Designing a minibinder against a Bacteroidota four-helix bundle protein

Let's begin with a glutamate. It sat on a helix of our target, a four-helix bundle protein from Bacteroidota, and presented its negative charge beside a patch of alanines and leucines. Facing that surface were the third and fourth helices of an 81-residue minibinder.

Here is the target: MHNFRQLQIWKEGMAIAKATYLLINILPSKEKFGLISQISRCAVSVPSNVAEGSSRSSNKEFGHFLSIALGSLFELETQLLLSADLGFLTSEHIESLLTEIIQLQKKISTFKKTLI

And here is the starting binder: HRTLLEILRRRRPTLSPAARRFLDRVVAEAERRAGGREPTYEDVMEGVDVRVGDVRTREDRPAAIAVILLILRANREVLNQ

Predicted structure:
């Protein structure tokens, strides 16, 4: 229950969050309270909800928090794509990060199914 | 089975010169923390955390991001062996 640091989905969530924090420093400073804030929130929410879910006594509760983490990954994907559409980032800025976000979405979905 | 560092070394040539330099500093820190044992994923990511303080310019940030994502993919390879 309390060994969430051993979970691959938590480790990948942490790595994605770190990469995202480095990336958002490229965004215009005027977006500090808009896109930067939203992207930051989603990035942190992923490993945070994995960790919180792992502390719960039931697989059903764990699965609920994994659904929240998964939702945050879809929001993060959308926000990075929006940043590129608006011209704040290039495809080269986000391509590798998006690939890893999508892989983590799949991994969390698969992991959730093992809980049922 | 290949170790995390062996995989990183094999994939190092795919990185830009700046990313290679950042990776080298990260690995050096990880080896120092490991004290002779094989560095774990945690040791390498602690090395990232230490060396991210050296990331000052717009050009340095893409290099650090590339290294973090490479470490993530390399660890996935270790776990899939």
């Amino acid at each position: 229950m309390h060994n969430f640091r051993q979970l691959q989905i938590w480790k990948e969530g942490m790595a994605i969050a770190k990469a995202t924090y480095l990336l958002i420093n490229i965004l215009p400073s005027k977006e500090k309270f808009g896109l930067i804030s939203q992207i930051s929130r989603c990035a942190v929410s992923v490993p945070s909800n994995v960790a919180e879910g792992s502390s719960r006594s039931s697989n059903k509760e764990f699965g609920h928090f994994l659904s929240i983490a998964l939702g945050s990954l879809f929001e993060l994907e959308t926000q990075l794509l929006l940043s590129a559409d608006l011209g704040f980032l290039t495809s080269e800025h986000i391509e590798s990060l998006l690939t890893e976000i999508i892989q983590l979405q799949k991994k969390i979905s698969t992991f959730k199914k093992t809980l049922i | 089975h290949r170790t995390l560092l062996e995989i990183l070394r094999r994939r190092r040539p795919t990185l830009s010169p700046a990313a290679r330099r950042f990776l080298d500093r990260v690995v050096a820190e990880a080896e120092r923390r490991a004290g002779g044992r094989e560095p774990t994923y945690e040791d390498v990511m602690e090395g990232v955390d230490v060396r991210v303080g050296d990331v000052r310019t717009r050009e340095d940030r893409p290099a650090a991001i590339a290294v973090i994502l490479l470490i993530l993919r390399a660890n996935r390879e270790v776990l899939n062996q």

Every structure and binding effect here was computed rather than measured. A script made each replacement on the running best, initially the starting binder.

The first design carried P62L, in the binder's fourth helix, where the proline had no consistent contact with the target. The variant's predicted grip on the target was far tighter than before. The leucine rested against target I26 and H93, probably extending the nonpolar interface, and it may also have suited the helix better. P62L was carried forward.

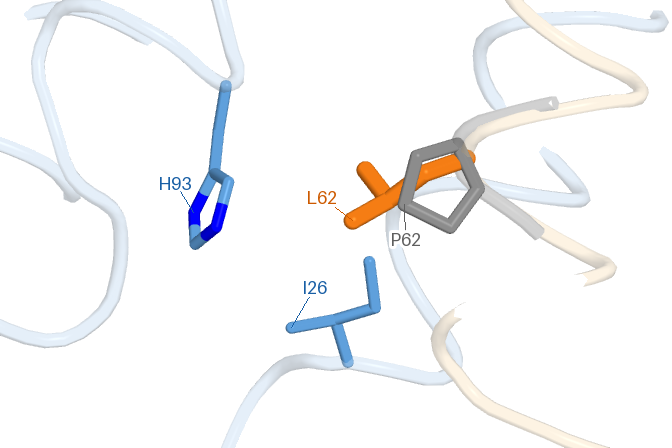
P62L beside target I26 and H93, with the old side chain in gray, the new one in orange and target residues in blue. These views use one predicted model apiece and draw its polar contacts as dashes; only those that persist from model to model count as bonds in the text.

R73A, in the same helix, replaced an arginine that lay against target E100 and formed a salt bridge with it. The prediction suggested a less potent binder than the running best. Alanine only grazed E100, so losing the charge pair was the likely cost. The arginine stayed.

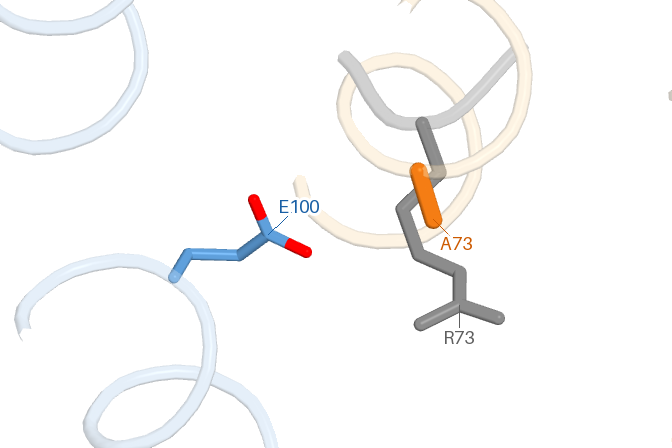
R73A with target E100.

I68G changed a fourth-helix isoleucine that nestled against target A15, K18 and A19. Predicted affinity was greatly diminished versus the running best, and no bound arrangement could be modelled reliably. Small target alanines leave room for a bulky partner, and glycine presumably left that room empty while loosening the helix.

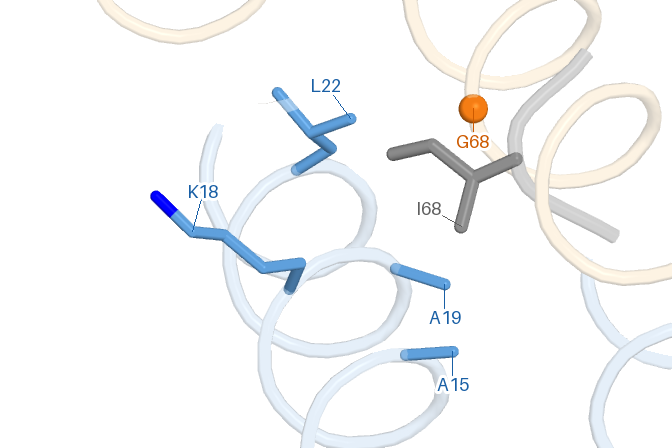
I68G with target A15, K18, A19 and L22.

R73F put an aromatic ring in place of the arginine paired with target E100. For this design, binding was expected to be weaker than the running best's. The phenylalanine found no lasting contact, and binder R76 lost its salt bridge to target E12. Bulk apparently could not stand in for positive charge.

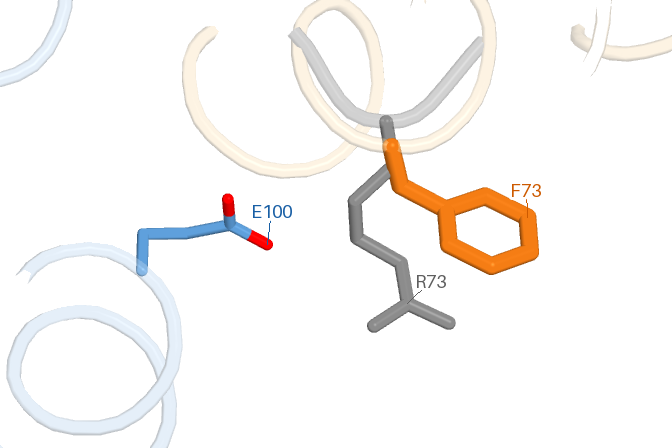
R73F with target E100.

Near the end of the fourth helix, L79E replaced a leucine that leaned on target Q8. With it introduced, the modelled affinity rose. The glutamate still touched Q8 and added a salt bridge to target K107, which may have outweighed its closeness to the negative target E12. L79E joined P62L in the running best.

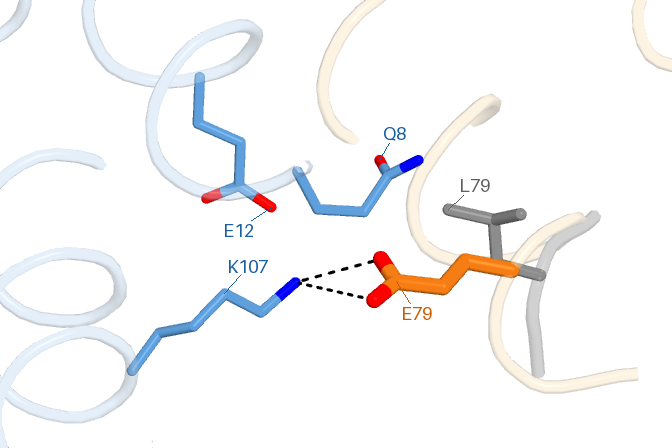
L79E with target Q8, E12 and K107.

One turn back, R76L replaced an arginine that formed salt bridges with target E12 and E100 while sitting near the positive target K107. What it produced was far weaker predicted binding. The leucine lay against target Q8 and E12. Binder N75 lost its hydrogen bond to Q8, while binder E79 traded packing against Q8 for a hydrogen bond, left the vicinity of E12 and paired with target K11. That rearrangement seemingly could not make up for the arginine's bridges.

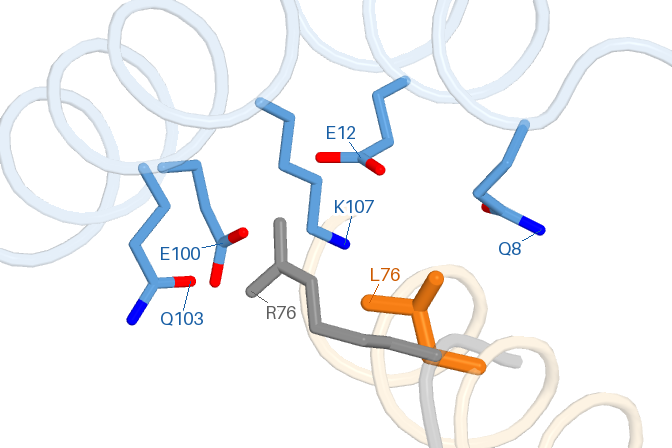
R76L with target Q8, E12, E100, Q103 and K107.

Over in the third helix, D49K reversed the charge of an aspartate paired with target K18. This design's computed grip was far looser than before. The lysine only brushed target L22, and the binder shifted. Its Y41 moved from target K11 to A15, its M45 reached target A19, and its E42 and V52 lost their respective contacts with target K11 and L22. Turning attraction to K18 into repulsion plausibly displaced the helix.

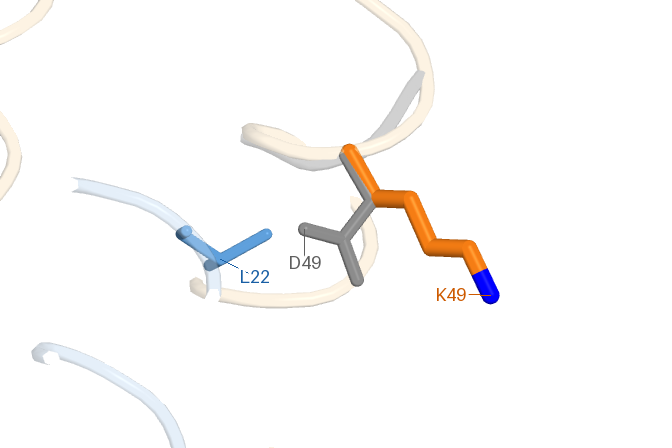
D49K with target L22, the old binder laid onto the new pose.

V52F enlarged a third-helix valine that rested on target L22. The model suggested that this rendered the binder less potent than the running best. Despite its size, the phenylalanine hardly met L22, perhaps because the ring could not settle where the compact valine had.

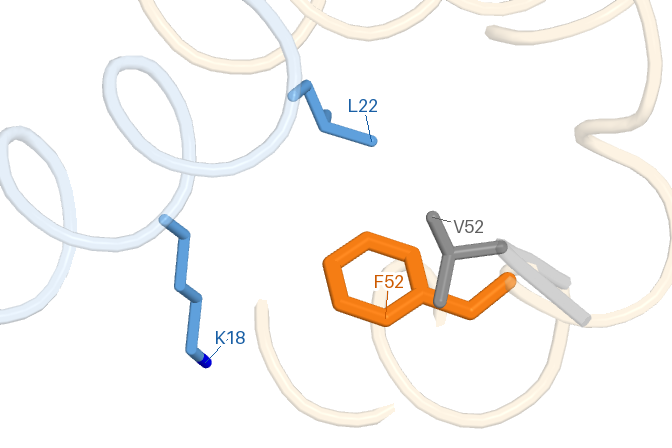
V52F with target K18 and L22.

R76H put histidine in place of the arginine bridging target E12 and E100. Computed affinity was sharply diminished versus the running best, and the binder's placement was uncertain. Histidine is shorter and mostly neutral, so, like leucine, it probably could not satisfy those glutamates.

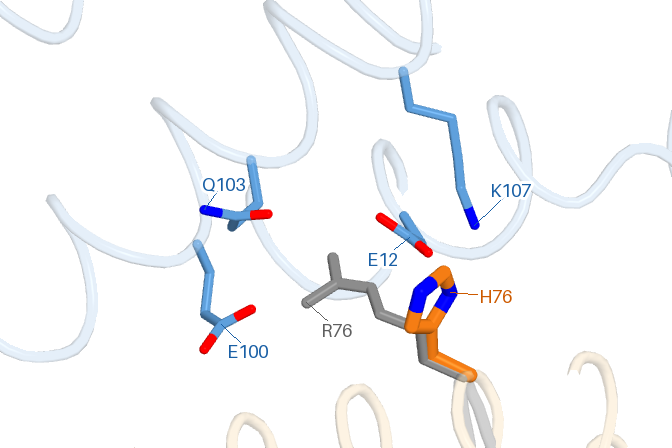
R76H laid onto the earlier design's pose, with target E12, E100, Q103 and K107.

M45R replaced a third-helix methionine that lay along target K18. Here binding was expected to be much weaker than the running best's. No dependable complex emerged, so we can only infer that a positive side chain made a poor neighbor for the lysine, whose hydrocarbon stem suited methionine.

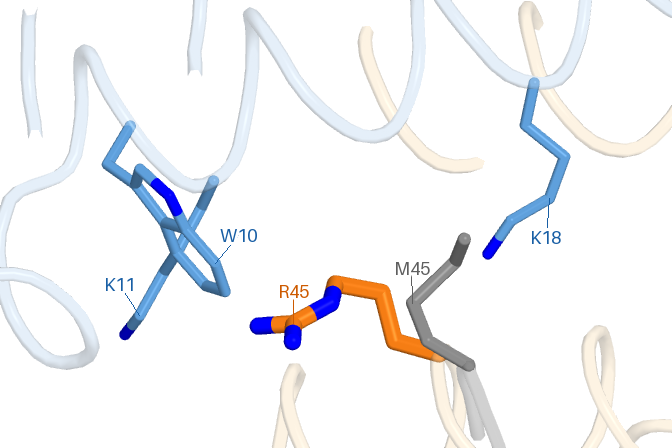
M45R with target W10, K11 and K18.

M45G removed that same side chain from beside target K18. With glycine introduced, predicted affinity fell steeply, and again the binder could not be placed with confidence. No charge had been added this time, which suggested that methionine's packing, and perhaps its support of the helix, mattered in itself.

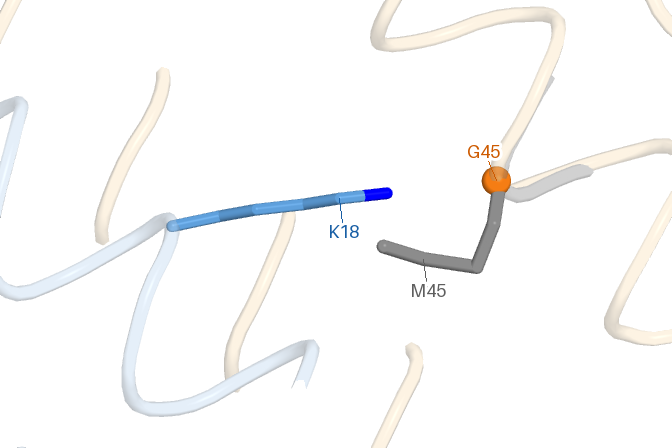
M45G laid onto the earlier design's pose, with target K18.

Back in the fourth helix, I65L exchanged an isoleucine touching target A19, L22 and L23 for its isomer. What this produced in the model was far weaker binding, with no trustworthy bound structure. The two residues are similarly hydrophobic, so the position of the branch may have mattered, though there were no contacts to confirm it.

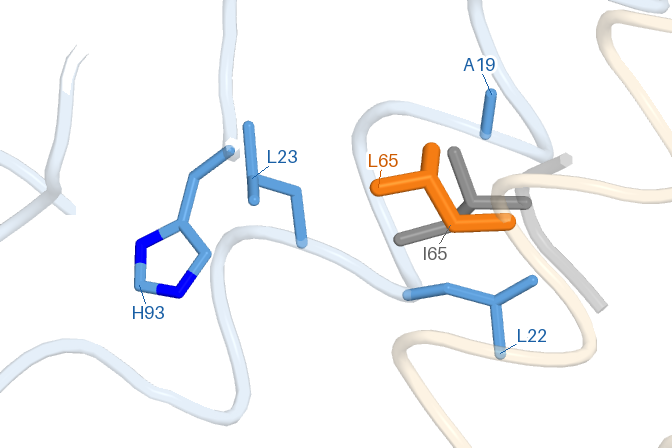
I65L with target A19, L22, L23 and H93.

D49R put arginine in place of the aspartate that bridged to target K18. The variant's predicted grip was much looser than before, and its position on the target was unresolved. As with lysine, the likely trouble was a lost salt bridge and a positive charge facing K18.

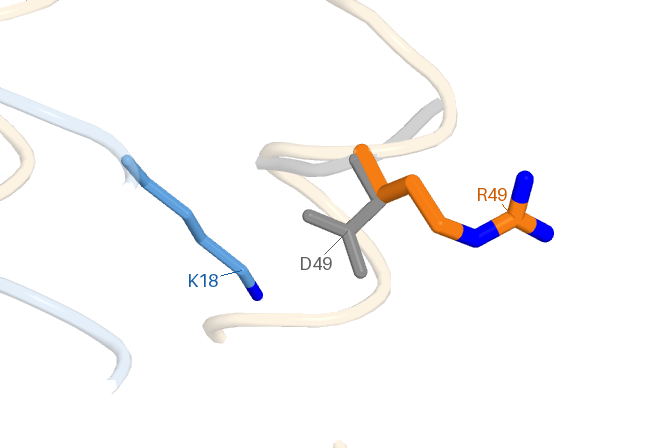
D49R laid onto the earlier design's pose, with target K18.

Early in the fourth helix, R61F replaced an arginine resting against target N25. The prediction left the binder about as potent as the running best. Phenylalanine kept the N25 contact and also reached target L22, so the contacts alone did not explain the lack of gain. The replacement was not kept.

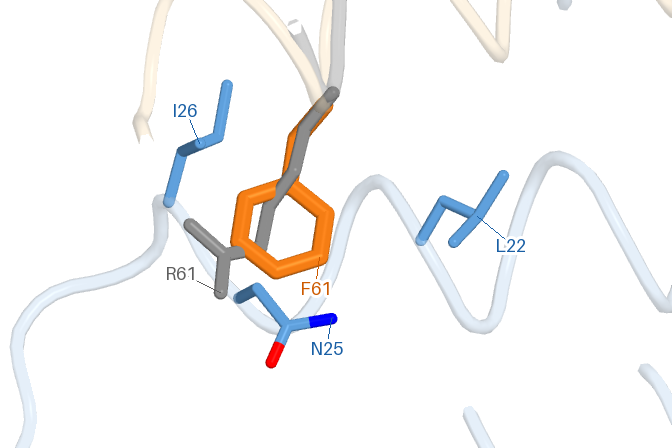
R61F with target L22, N25 and I26.

I68T placed a smaller, polar residue where isoleucine covered target A15, K18 and A19. Modelled affinity was heavily diminished versus the running best. Threonine merely skimmed those residues and target L22, while binder R58 lost contact with target I26, and binder I65 with target A19. Taken with glycine, this suggested that the position needed substantial nonpolar bulk.

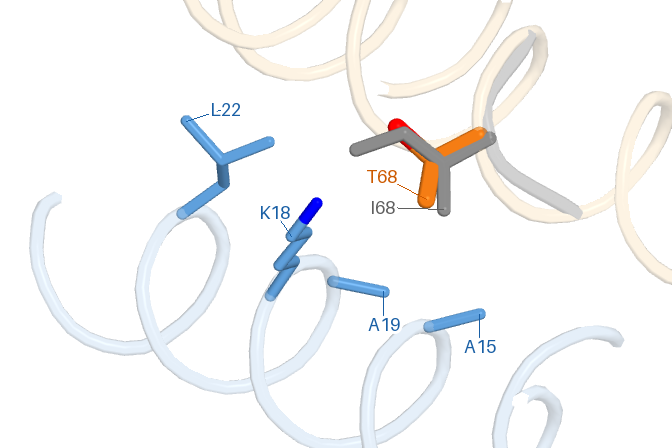
I68T with target A15, K18, A19 and L22.

R61I exchanged the arginine beside target N25 for a branched hydrocarbon. With it introduced, the predicted affinity rose. Isoleucine settled against target L22 and I26 instead of N25. Phenylalanine had also reached L22, so the contact with I26, or a better fit between the two, may have made the difference. R61I was kept.

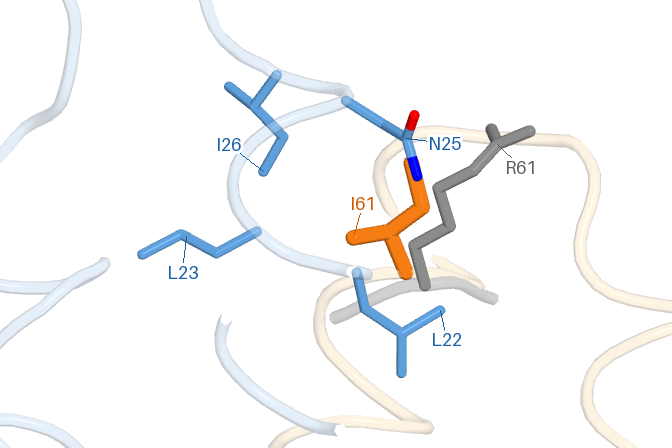
R61I with target L22, L23, N25 and I26.

The best design overall was therefore R61I/P62L/L79E, with a confidently modelled interface and far stronger predicted binding than the starting binder.

Here is its sequence: HRTLLEILRRRRPTLSPAARRFLDRVVAEAERRAGGREPTYEDVMEGVDVRVGDVRTREDILAAIAVILLILRANREVENQ

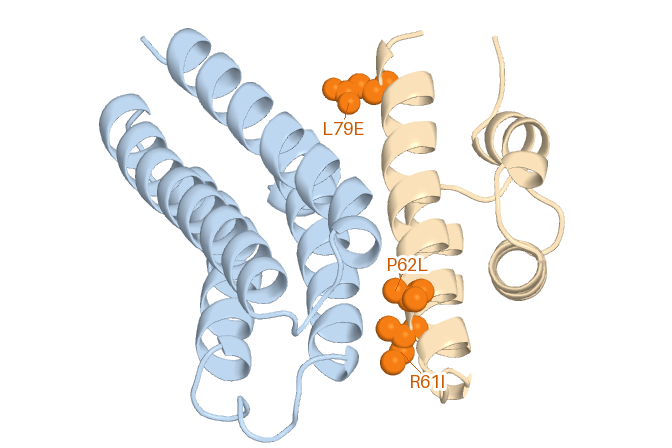
The whole final complex, with the target in pale blue, the binder in pale orange and the R61I/P62L/L79E side chains as orange spheres.

So what did this target want from a binder? The predictions favored a closely fitted nonpolar center, with binder I65 and I68 covering the target surface from A15 to L23. They favored extending it toward target I26 with aliphatic side chains, isoleucine at binder position 61 and leucine at 62. On the binder's third helix, they preferred methionine at 45 against target K18 and a compact valine at 52 against target L22.

Around that center, the predictions favored complementary charges: binder D49 facing target K18, binder R73 facing target E100, and binder R76 between target E12 and E100. Glutamate was preferred to leucine at binder position 79, although its bridge to target K107 was absent from the final model, leaving the reason uncertain. Binder Y41, E42, R58, L69, L72 and N75 also touched the target but were never varied.

The predictions argued against positive charge at binder positions 45 and 49, giving up the arginines at 73 and 76, shrinking 45 or 68, and a bulky ring at 52. They also warned against assuming that a similar side chain would do, since at position 65 even leucine was a poor substitute for isoleucine.